# A nanobody against a carrier domain-containing protein

The surface covered by this nanobody was a largely helical patch, bordered by loops, on a carrier domain-containing protein from the Rhizobium/Agrobacterium group. All structures and outcomes below are predictions from computation, and none was checked by experiment.

Target sequence: MTESIKEQTQLIVDWIKTLNDGMRDVDLDEDLFDSGLVSSLKFMQLVLLIERVTGQEVDMDSVELEQFSSVNAIVDNFLLPTPALNNVV

Starting nanobody: QVQLQESGGGLVQAGGSLRLSCAASRSPGRLVELNWYRQPPGMQRELVATIHVIGGLTYADSVKGRFTISRDRARNTVYLQMNSLKPEDTGVYYCNAVLLYSLDEEPIQYWGQGTQVTVSS

Predicted starting complex, target first:
Amino acid sequence: MTESIKEQTQLIVDWIKTLNDGMRDVDLDEDLFDSGLVSSLKFMQLVLLIERVTGQEVDMDSVELEQFSSVNAIVDNFLLPTPALNNVV
Amino acid sequence: QVQLQESGGGLVQAGGSLRLSCAASRSPGRLVELNWYRQPPGMQRELVATIHVIGGLTYADSVKGRFTISRDRARNTVYLQMNSLKPEDTGVYYCNAVLLYSLDEEPIQYWGQGTQVTVSS
């Protein structure tokens, strides 16, 4: 589970790096929008990436921009609150 | 596959106000942004205002402080409130929606048919 979240986080970080020539380090607490790392055009791509990574749909009617404000905010709001699936049969 | 329908245009005196509406059909795509463009007589279309899917707003310098873009999510409608209108605001105003259907595809733009705004001096 921790390994899966780490992989999911790295996919998001790697994608943000590609938006910025692939050479810039991404601080996990850095504000993605104020810094210009993610624009409005790329924001919805980030949402789709989160959905692809988690396998769960993001409810756009209930989200707030603050939930995507940094990589750690994304982890806290979309990756960590979803506990490991326990399919006990 | 989004259908956009503008309304609210017309003739108005300088200093007056108009409110444009753009009703959008539902789509399976993910909304990226909604825009208002205008095309002045004999000129190319220019961006007037943008509303991003989570509420960030941008405006052309020529309309800042006079125009306000807003959205009613329940009605799937975007508005442009135009105050303190000037003759140079005359043109056809177009609603534009940018949608993303897949992370691996380019966003697709959709355009309405336009609504005429004429500002007399």

Numbering runs sequentially along each chain, without an antibody scheme. The target's central helix presented Leu41, Phe43, Met44 and Leu48, with Ser40 at one end and the charged Glu51 and Arg52 at the other. Each mutant was made from, and compared with, the best design up to that point, called the parent sequence.

## 1. E33M/D104G

Binder Glu33 in CDR1 grazed target Ser40 and Leu41, while Asp104 in CDR3 formed a salt bridge with target Arg52. In terms of predicted binding, E33M/D104G was a step backward from the parent sequence. No reliable pose emerged. Glycine cannot pair with arginine, a plausible cost, although Met33 may also have contributed.

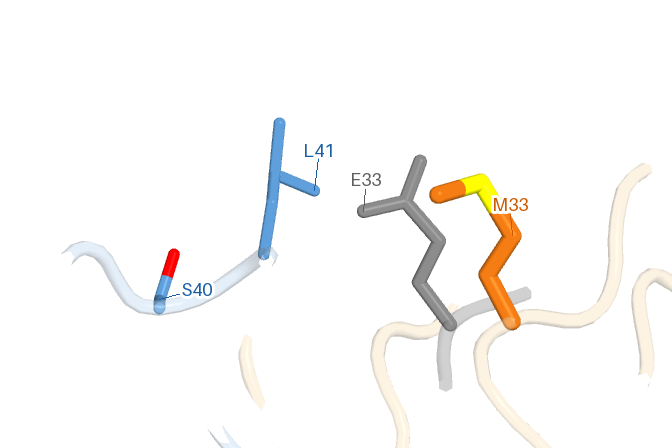
E33M near target Ser40 and Leu41, with the old side chain gray, the new one orange and target residues blue. The close-ups each come from a single predicted structure, whose polar contacts are dashed; the text counts only contacts that most of the models share.

## 2. R30S/H52N

Binder Arg30 in CDR1 lay against target Met44 and Leu48 and paired with Glu51 and Glu57. His52 in CDR2 hydrogen-bonded to target Ser40. By prediction, this variant bound less tightly than the parent sequence. Its placement was uncertain, perhaps because serine offers neither arginine's reach nor its charge.

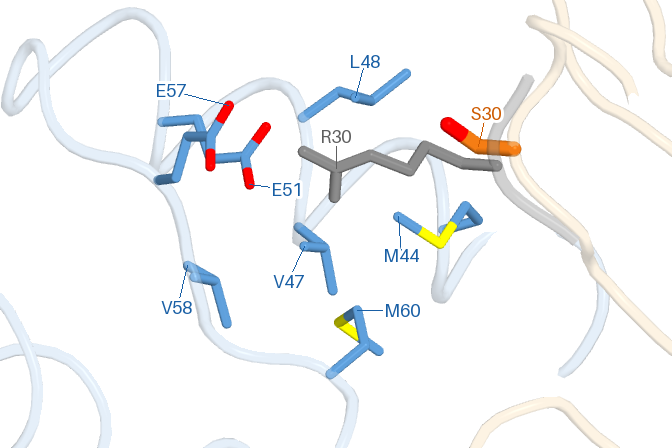
R30S with target Met44, Leu48, Glu51 and Glu57.

## 3. G29A/I54L/S102E

Binder Gly29 had no steady contact, and Ser102 only brushed target Leu48. Ile54 in CDR2 rested on target Phe43, Val63, Glu64, Leu65 and Phe68. The combination was predicted to be favorable for binding and became the parent sequence.

Leu54 settled against target Phe33, Phe43 and Leu65, a hydrophobic cluster suited to an aliphatic side chain. Ala29 and Glu102 added no contacts, and binder Val53 lost its contact with target Met44. The gain could not be assigned to any one change.

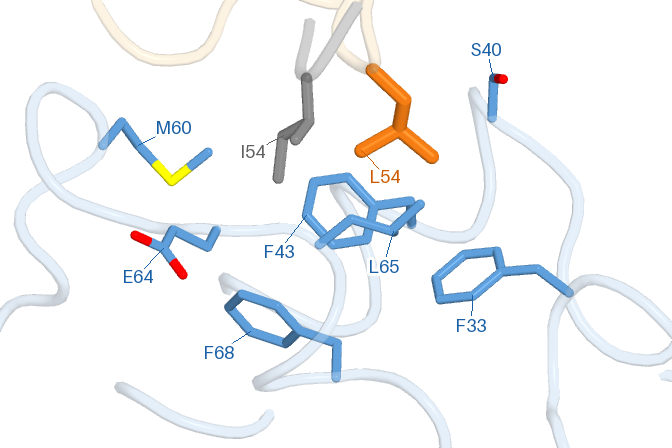
I54L among target Phe33, Phe43, Leu65 and Phe68.

## 4. R30H/V32I

Binder Arg30 now touched target Leu48 and paired with Glu51, while Val32 in CDR1 covered target Leu41 and Met44. The computed result for R30H/V32I was weaker binding.

His30 contacted target Met44, Leu48 and Glu51, but a hydrogen bond replaced the salt bridge. Ile32 kept only Met44, and binder Leu54 left target Phe33. Either the mostly neutral histidine or the reduced packing could have been responsible.

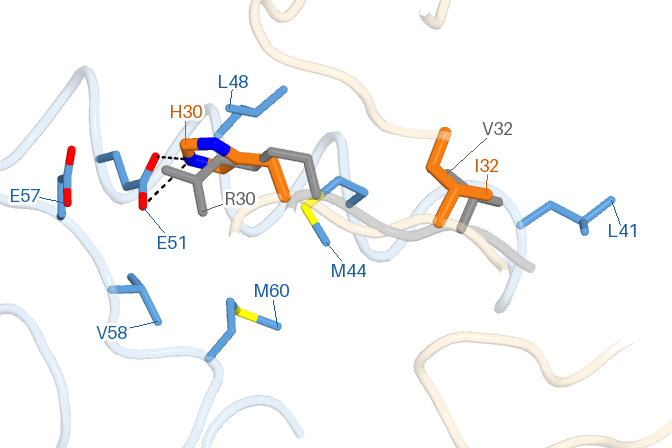
R30H and V32I with target Leu41, Met44, Leu48 and Glu51.

## 5. L100Q/Y101S

In CDR3, Leu100 sat on target Met44, Gln45 and Leu48, and Tyr101 skimmed Leu48. For modelled binding, L100Q/Y101S was a setback relative to the parent sequence.

Gln100 kept those neighbors and added a hydrogen bond to Gln45, while Ser101 remained marginal. Binder Leu103 gained target Leu48, but Leu54 lost target Phe33. The new hydrogen bond may not have repaid placing an amide on a mostly nonpolar surface.

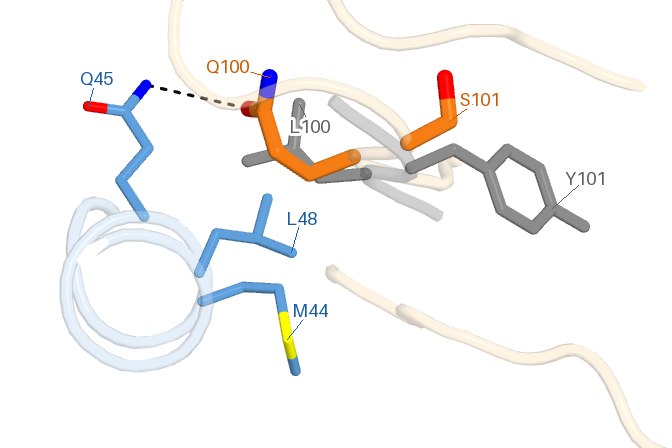
L100Q and Y101S with target Met44, Gln45 and Leu48.

## 6. E33D/V53L

Binder Glu33 had no steady contact at this stage, and Val53 in CDR2 leaned on target Phe43. The E33D/V53L variant was predicted to bind more tightly and became the parent sequence.

Leu53 spanned target Ser40, Phe43 and Met44, and the backbones of binder residues 53 and 54 both hydrogen-bonded to Ser40. Binder Leu100 also reached target Leu41, while Asp33 just grazed Ser40. The longer leucine probably seated CDR2 better, though it was not tested apart from Asp33.

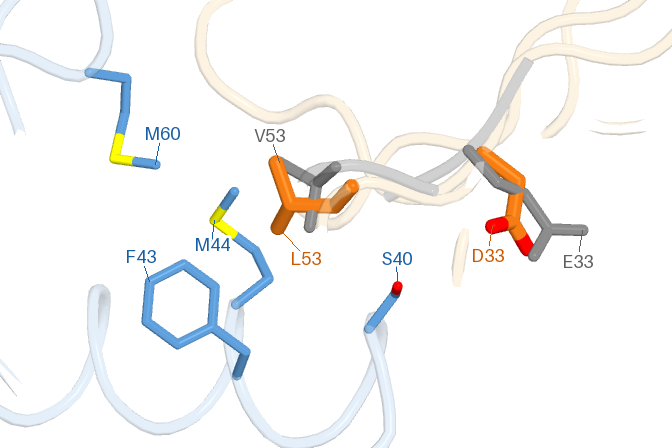
V53L and E33D with target Ser40, Phe43 and Met44.

## 7. S27Y/R30H/L100I

Binder Ser27 in CDR1 brushed target Asp61, Arg30 paired with target Glu51, and Leu100 covered target Leu41, Met44, Gln45 and Leu48. Together, the changes were predicted to be strongly unfavorable for binding. No dependable pose was found. Losing arginine's charge, branching closer to the backbone at 100 and adding bulk at 27 were all possible causes.

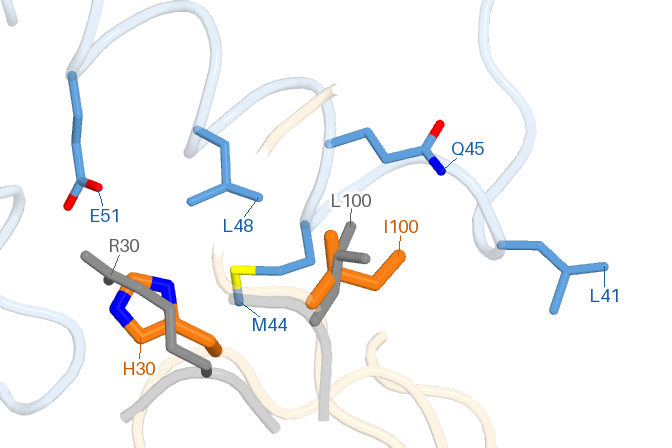
L100I and R30H with target Leu41, Met44, Leu48 and Glu51.

## 8. L100S/D104L

Binder Leu100 lay along the target's central helix, and Asp104 paired with target Arg52. Computation gave much weaker binding for L100S/D104L. The model could not place this mutant with confidence, plausibly because it gave up both a hydrophobic anchor and a salt bridge.

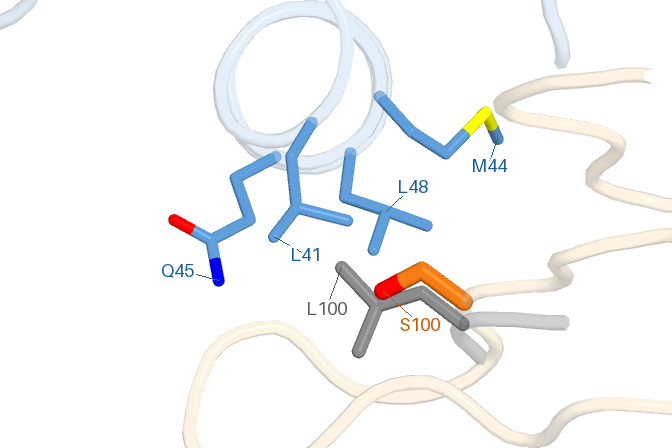
L100S with target Leu41, Met44, Gln45 and Leu48.

## 9. S27Q/L54F

Binder Ser27 lightly touched target Asp61. Leu54 contacted target Phe33, Ser40, Phe43 and Leu65, with its backbone bonded to Ser40. In terms of predicted binding, S27Q/L54F fell behind the parent sequence.

Phe54 kept Phe43 and Leu65 and picked up target Val63 and Glu64, but lost Phe33 and the Ser40 bond, suggesting that the ring was too large to sit as leucine had. Gln27 stayed peripheral, and a new salt bridge from binder Arg73 to target Asp61 did not compensate.

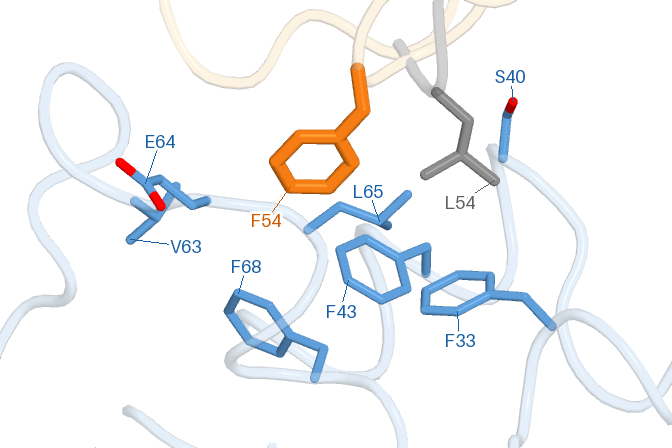
L54F with target Phe33, Phe43, Val63, Glu64 and Leu65.

## 10. L53F/L100G

Binder Leu53 rested on target Ser40, Phe43 and Met44, and Leu100 covered the adjoining helix face. This variant was expected to bind far less tightly than the parent sequence. It had no convincing pose. Glycine removed the side chain at 100, and phenylalanine may have crowded the site at 53.

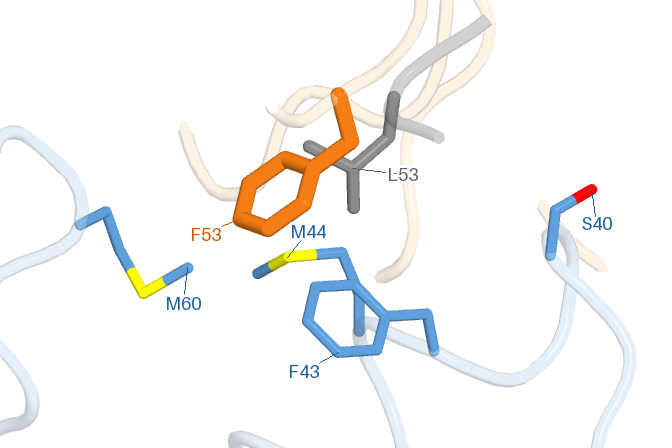
L53F with target Ser40, Phe43 and Met44.

## 11. V32H/L54Q/P107I

Binder Val32 touched target Ser40, Leu41 and Met44, Leu54 occupied the cluster around target Phe43, and Pro107 in CDR3 met target Leu41. The set was modelled as highly unfavorable for binding. No trustworthy complex resulted. Two polar groups on hydrophobic surfaces were a likely burden, and replacing proline may have loosened CDR3.

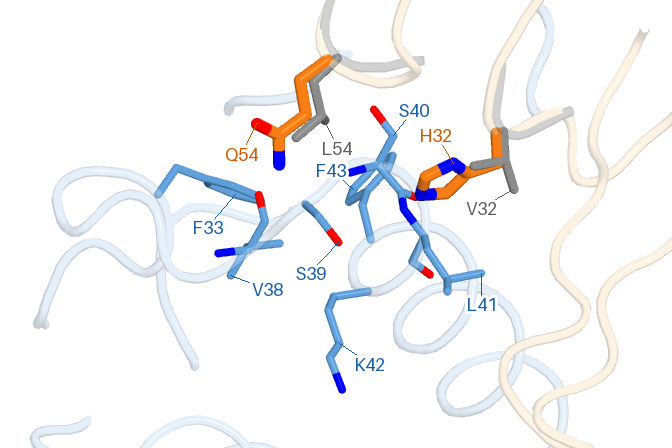
L54Q and V32H, laid onto the parent pose, with target Phe33, Ser40, Leu41 and Phe43.

## 12. Y101R/P107R

Binder Tyr101 made slight contact with target Leu48, and Pro107 lay against target Leu41. The calculation for Y101R/P107R gave much weaker binding. The pose was unresolved, possibly because both arginines brought charge next to leucines, which cannot balance it.

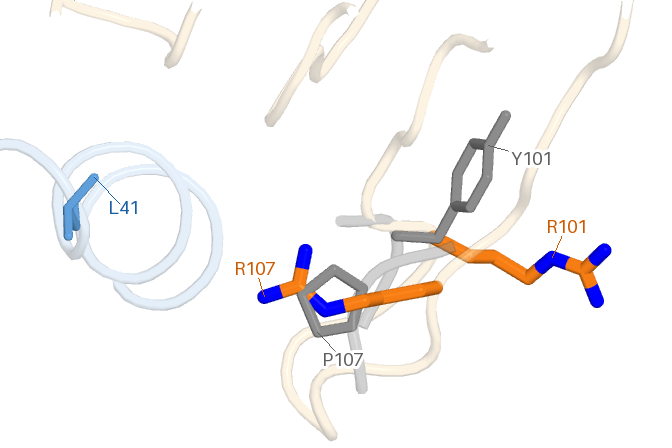
P107R and Y101R with target Leu41.

## 13. S27R/R30I

Binder Ser27 bordered target Asp61, while Arg30 lay across target Leu48 and paired with Glu51. For predicted binding, S27R/R30I was a large step backward. No reliable arrangement appeared. Isoleucine could not supply the salt bridge, and an arginine three positions away apparently did not substitute.

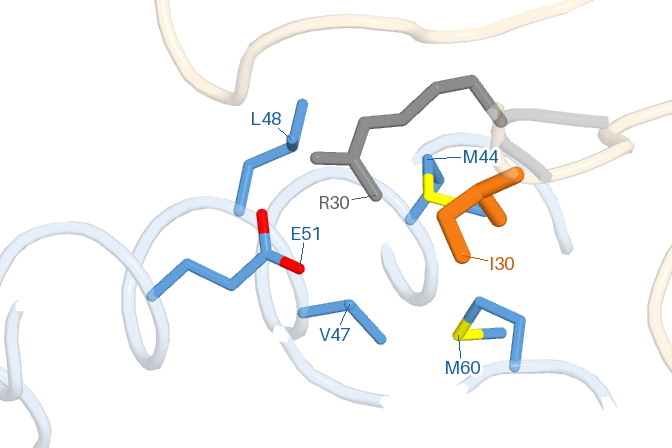
R30I, laid onto the parent pose, with target Met44, Leu48 and Glu51.

## 14. A29G/H52D

Binder Ala29 grazed target Met44 and Met60, and His52 now only skimmed target Ser40. The variant was predicted to bind less tightly than the parent sequence.

Gly29 had no steady contact. Asp52 pressed against Ser40, while binder Leu54 lost its backbone hydrogen bond to that target residue. The aspartate may have disturbed CDR2, or glycine may have made CDR1 more flexible.

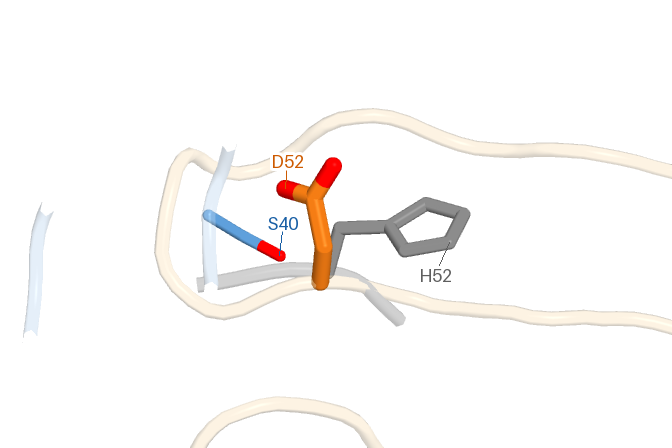
H52D beside target Ser40.

## 15. P28L/L54I

Binder Pro28 in CDR1 had no steady contact, and Leu54 touched target Phe33, Ser40, Phe43 and Leu65. P28L/L54I was computed to be favorable for binding and became the parent sequence.

Ile54, the starting residue, kept those contacts and the Ser40 hydrogen bond while adding target Val38 and Ser39. Framework Arg73 of the binder paired with target Asp61. Isoleucine sat differently than at the start, so its fit probably depended on the intervening changes. Leu28 made no steady contact but could have acted through loop shape.

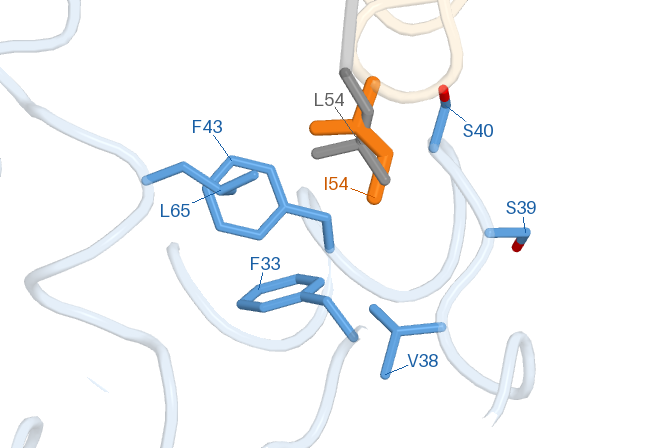
L54I with target Phe33, Val38, Ser39, Ser40, Phe43 and Leu65.

## 16. R30D/L31M/L53M

Binder Arg30 paired with target Glu51, Leu31 brushed target Met44, and Leu53 covered target Ser40, Phe43 and Met44. The computed outcome was much weaker binding. The mutant lacked a credible pose. Asp30 would be expected to repel Glu51, and the methionines' effects could not be separated from that.

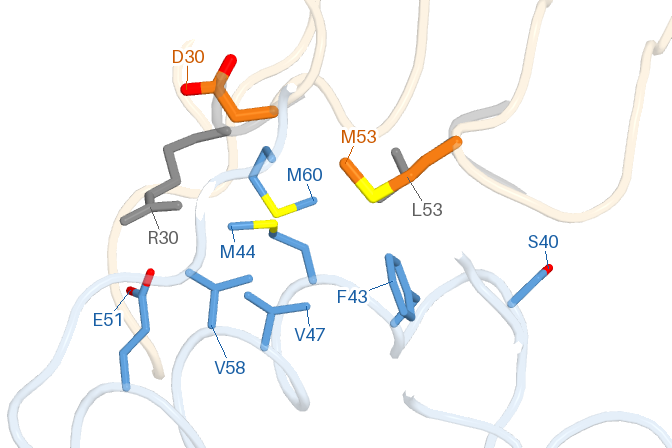
L53M and R30D with target Ser40, Phe43, Met44 and Glu51.

## 17. E102L/L103W

In CDR3, Glu102 grazed target Leu48, and Leu103 nestled against target Gln45, Leu49 and Arg52. In terms of modelled binding, E102L/L103W was a major loss. Its position on the target was uncertain. Tryptophan may have been too bulky for leucine's site, though removing the neighboring charge could also have mattered.

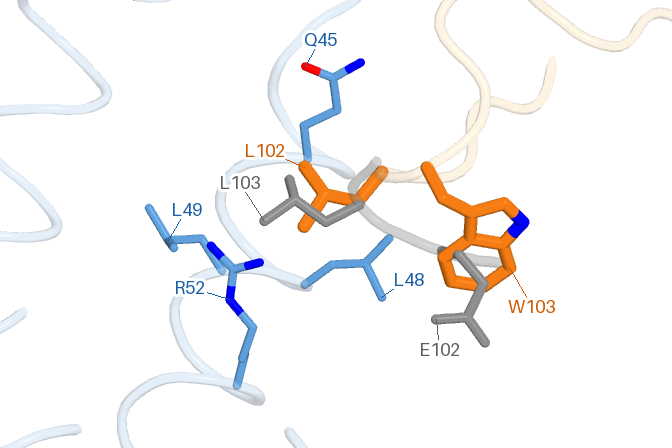
L103W and E102L with target Gln45, Leu48, Leu49 and Arg52.

## 18. R30S/D33T

Binder Arg30 contacted target Leu48 and Glu51, while Asp33 lightly touched target Ser40. This variant was predicted to bind far less tightly than the parent sequence. As in mutant 2, which also carried Ser30, no reliable pose formed, making the missing arginine the likelier cause.

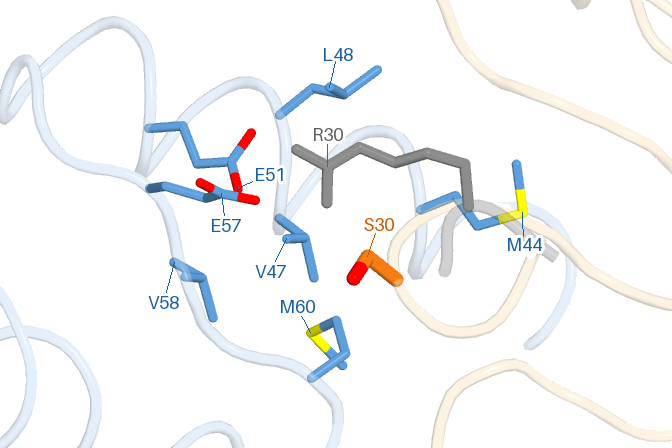
R30S with target Met44, Leu48, Glu51 and Glu57.

## 19. R30G/D104S

Binder Arg30 and Asp104 formed salt bridges with target Glu51 and Arg52, respectively. R30G/D104S was predicted to be very unfavorable for binding. The model found no firm placement, consistent with losing both charge pairs at that end of the helix.

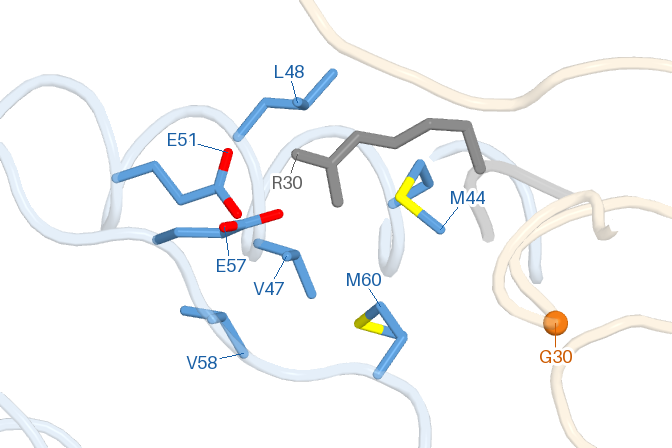
R30G, laid onto the parent pose, with target Met44, Leu48 and Glu51.

## The final design

Mutant 15 was the best overall, carrying P28L/G29A/E33D/V53L/S102E relative to the start. Its predicted binding was far better than the starting nanobody's, with moderate confidence in the modelled interface.

Final nanobody: QVQLQESGGGLVQAGGSLRLSCAASRSLARLVDLNWYRQPPGMQRELVATIHLIGGLTYADSVKGRFTISRDRARNTVYLQMNSLKPEDTGVYYCNAVLLYELDEEPIQYWGQGTQVTVSS

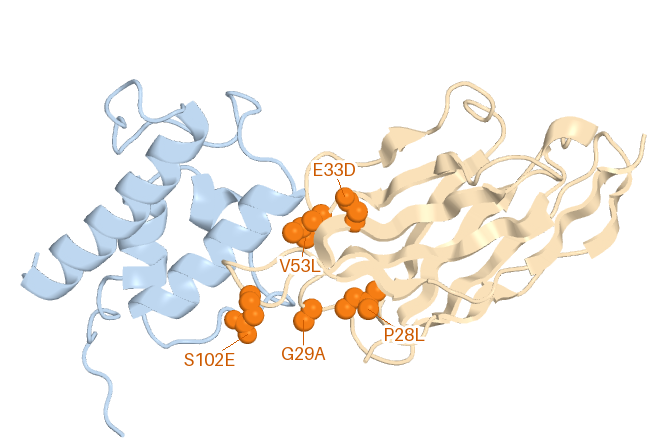
The final complex, with the target pale blue, the binder pale orange and side chains differing from the start as orange spheres.

## What the target wants from a binder

The predictions favored medium-sized aliphatic side chains over the target's nonpolar surface. Binder Leu53 and Ile54 covered the region around target Phe43, with both backbones hydrogen-bonded to Ser40. Binder Val32, Leu100, Leu103 and Pro107 covered the helix from target Leu41 to Leu49.

They also favored complementary charges at the edge: binder Arg30 with target Glu51, Asp104 with target Arg52 and, less clearly, Arg73 with target Asp61. Every mutant replacing Arg30, Leu100 or Asp104 was predicted to bind more weakly.

Because changes always came in groups, single-position preferences remain inferences. With that limit, the predictions argued against removing those charges, introducing polar residues at binder positions 32, 54, 100 or 107, shrinking or reshaping Leu100, and placing aromatic rings at 53, 54 or 103.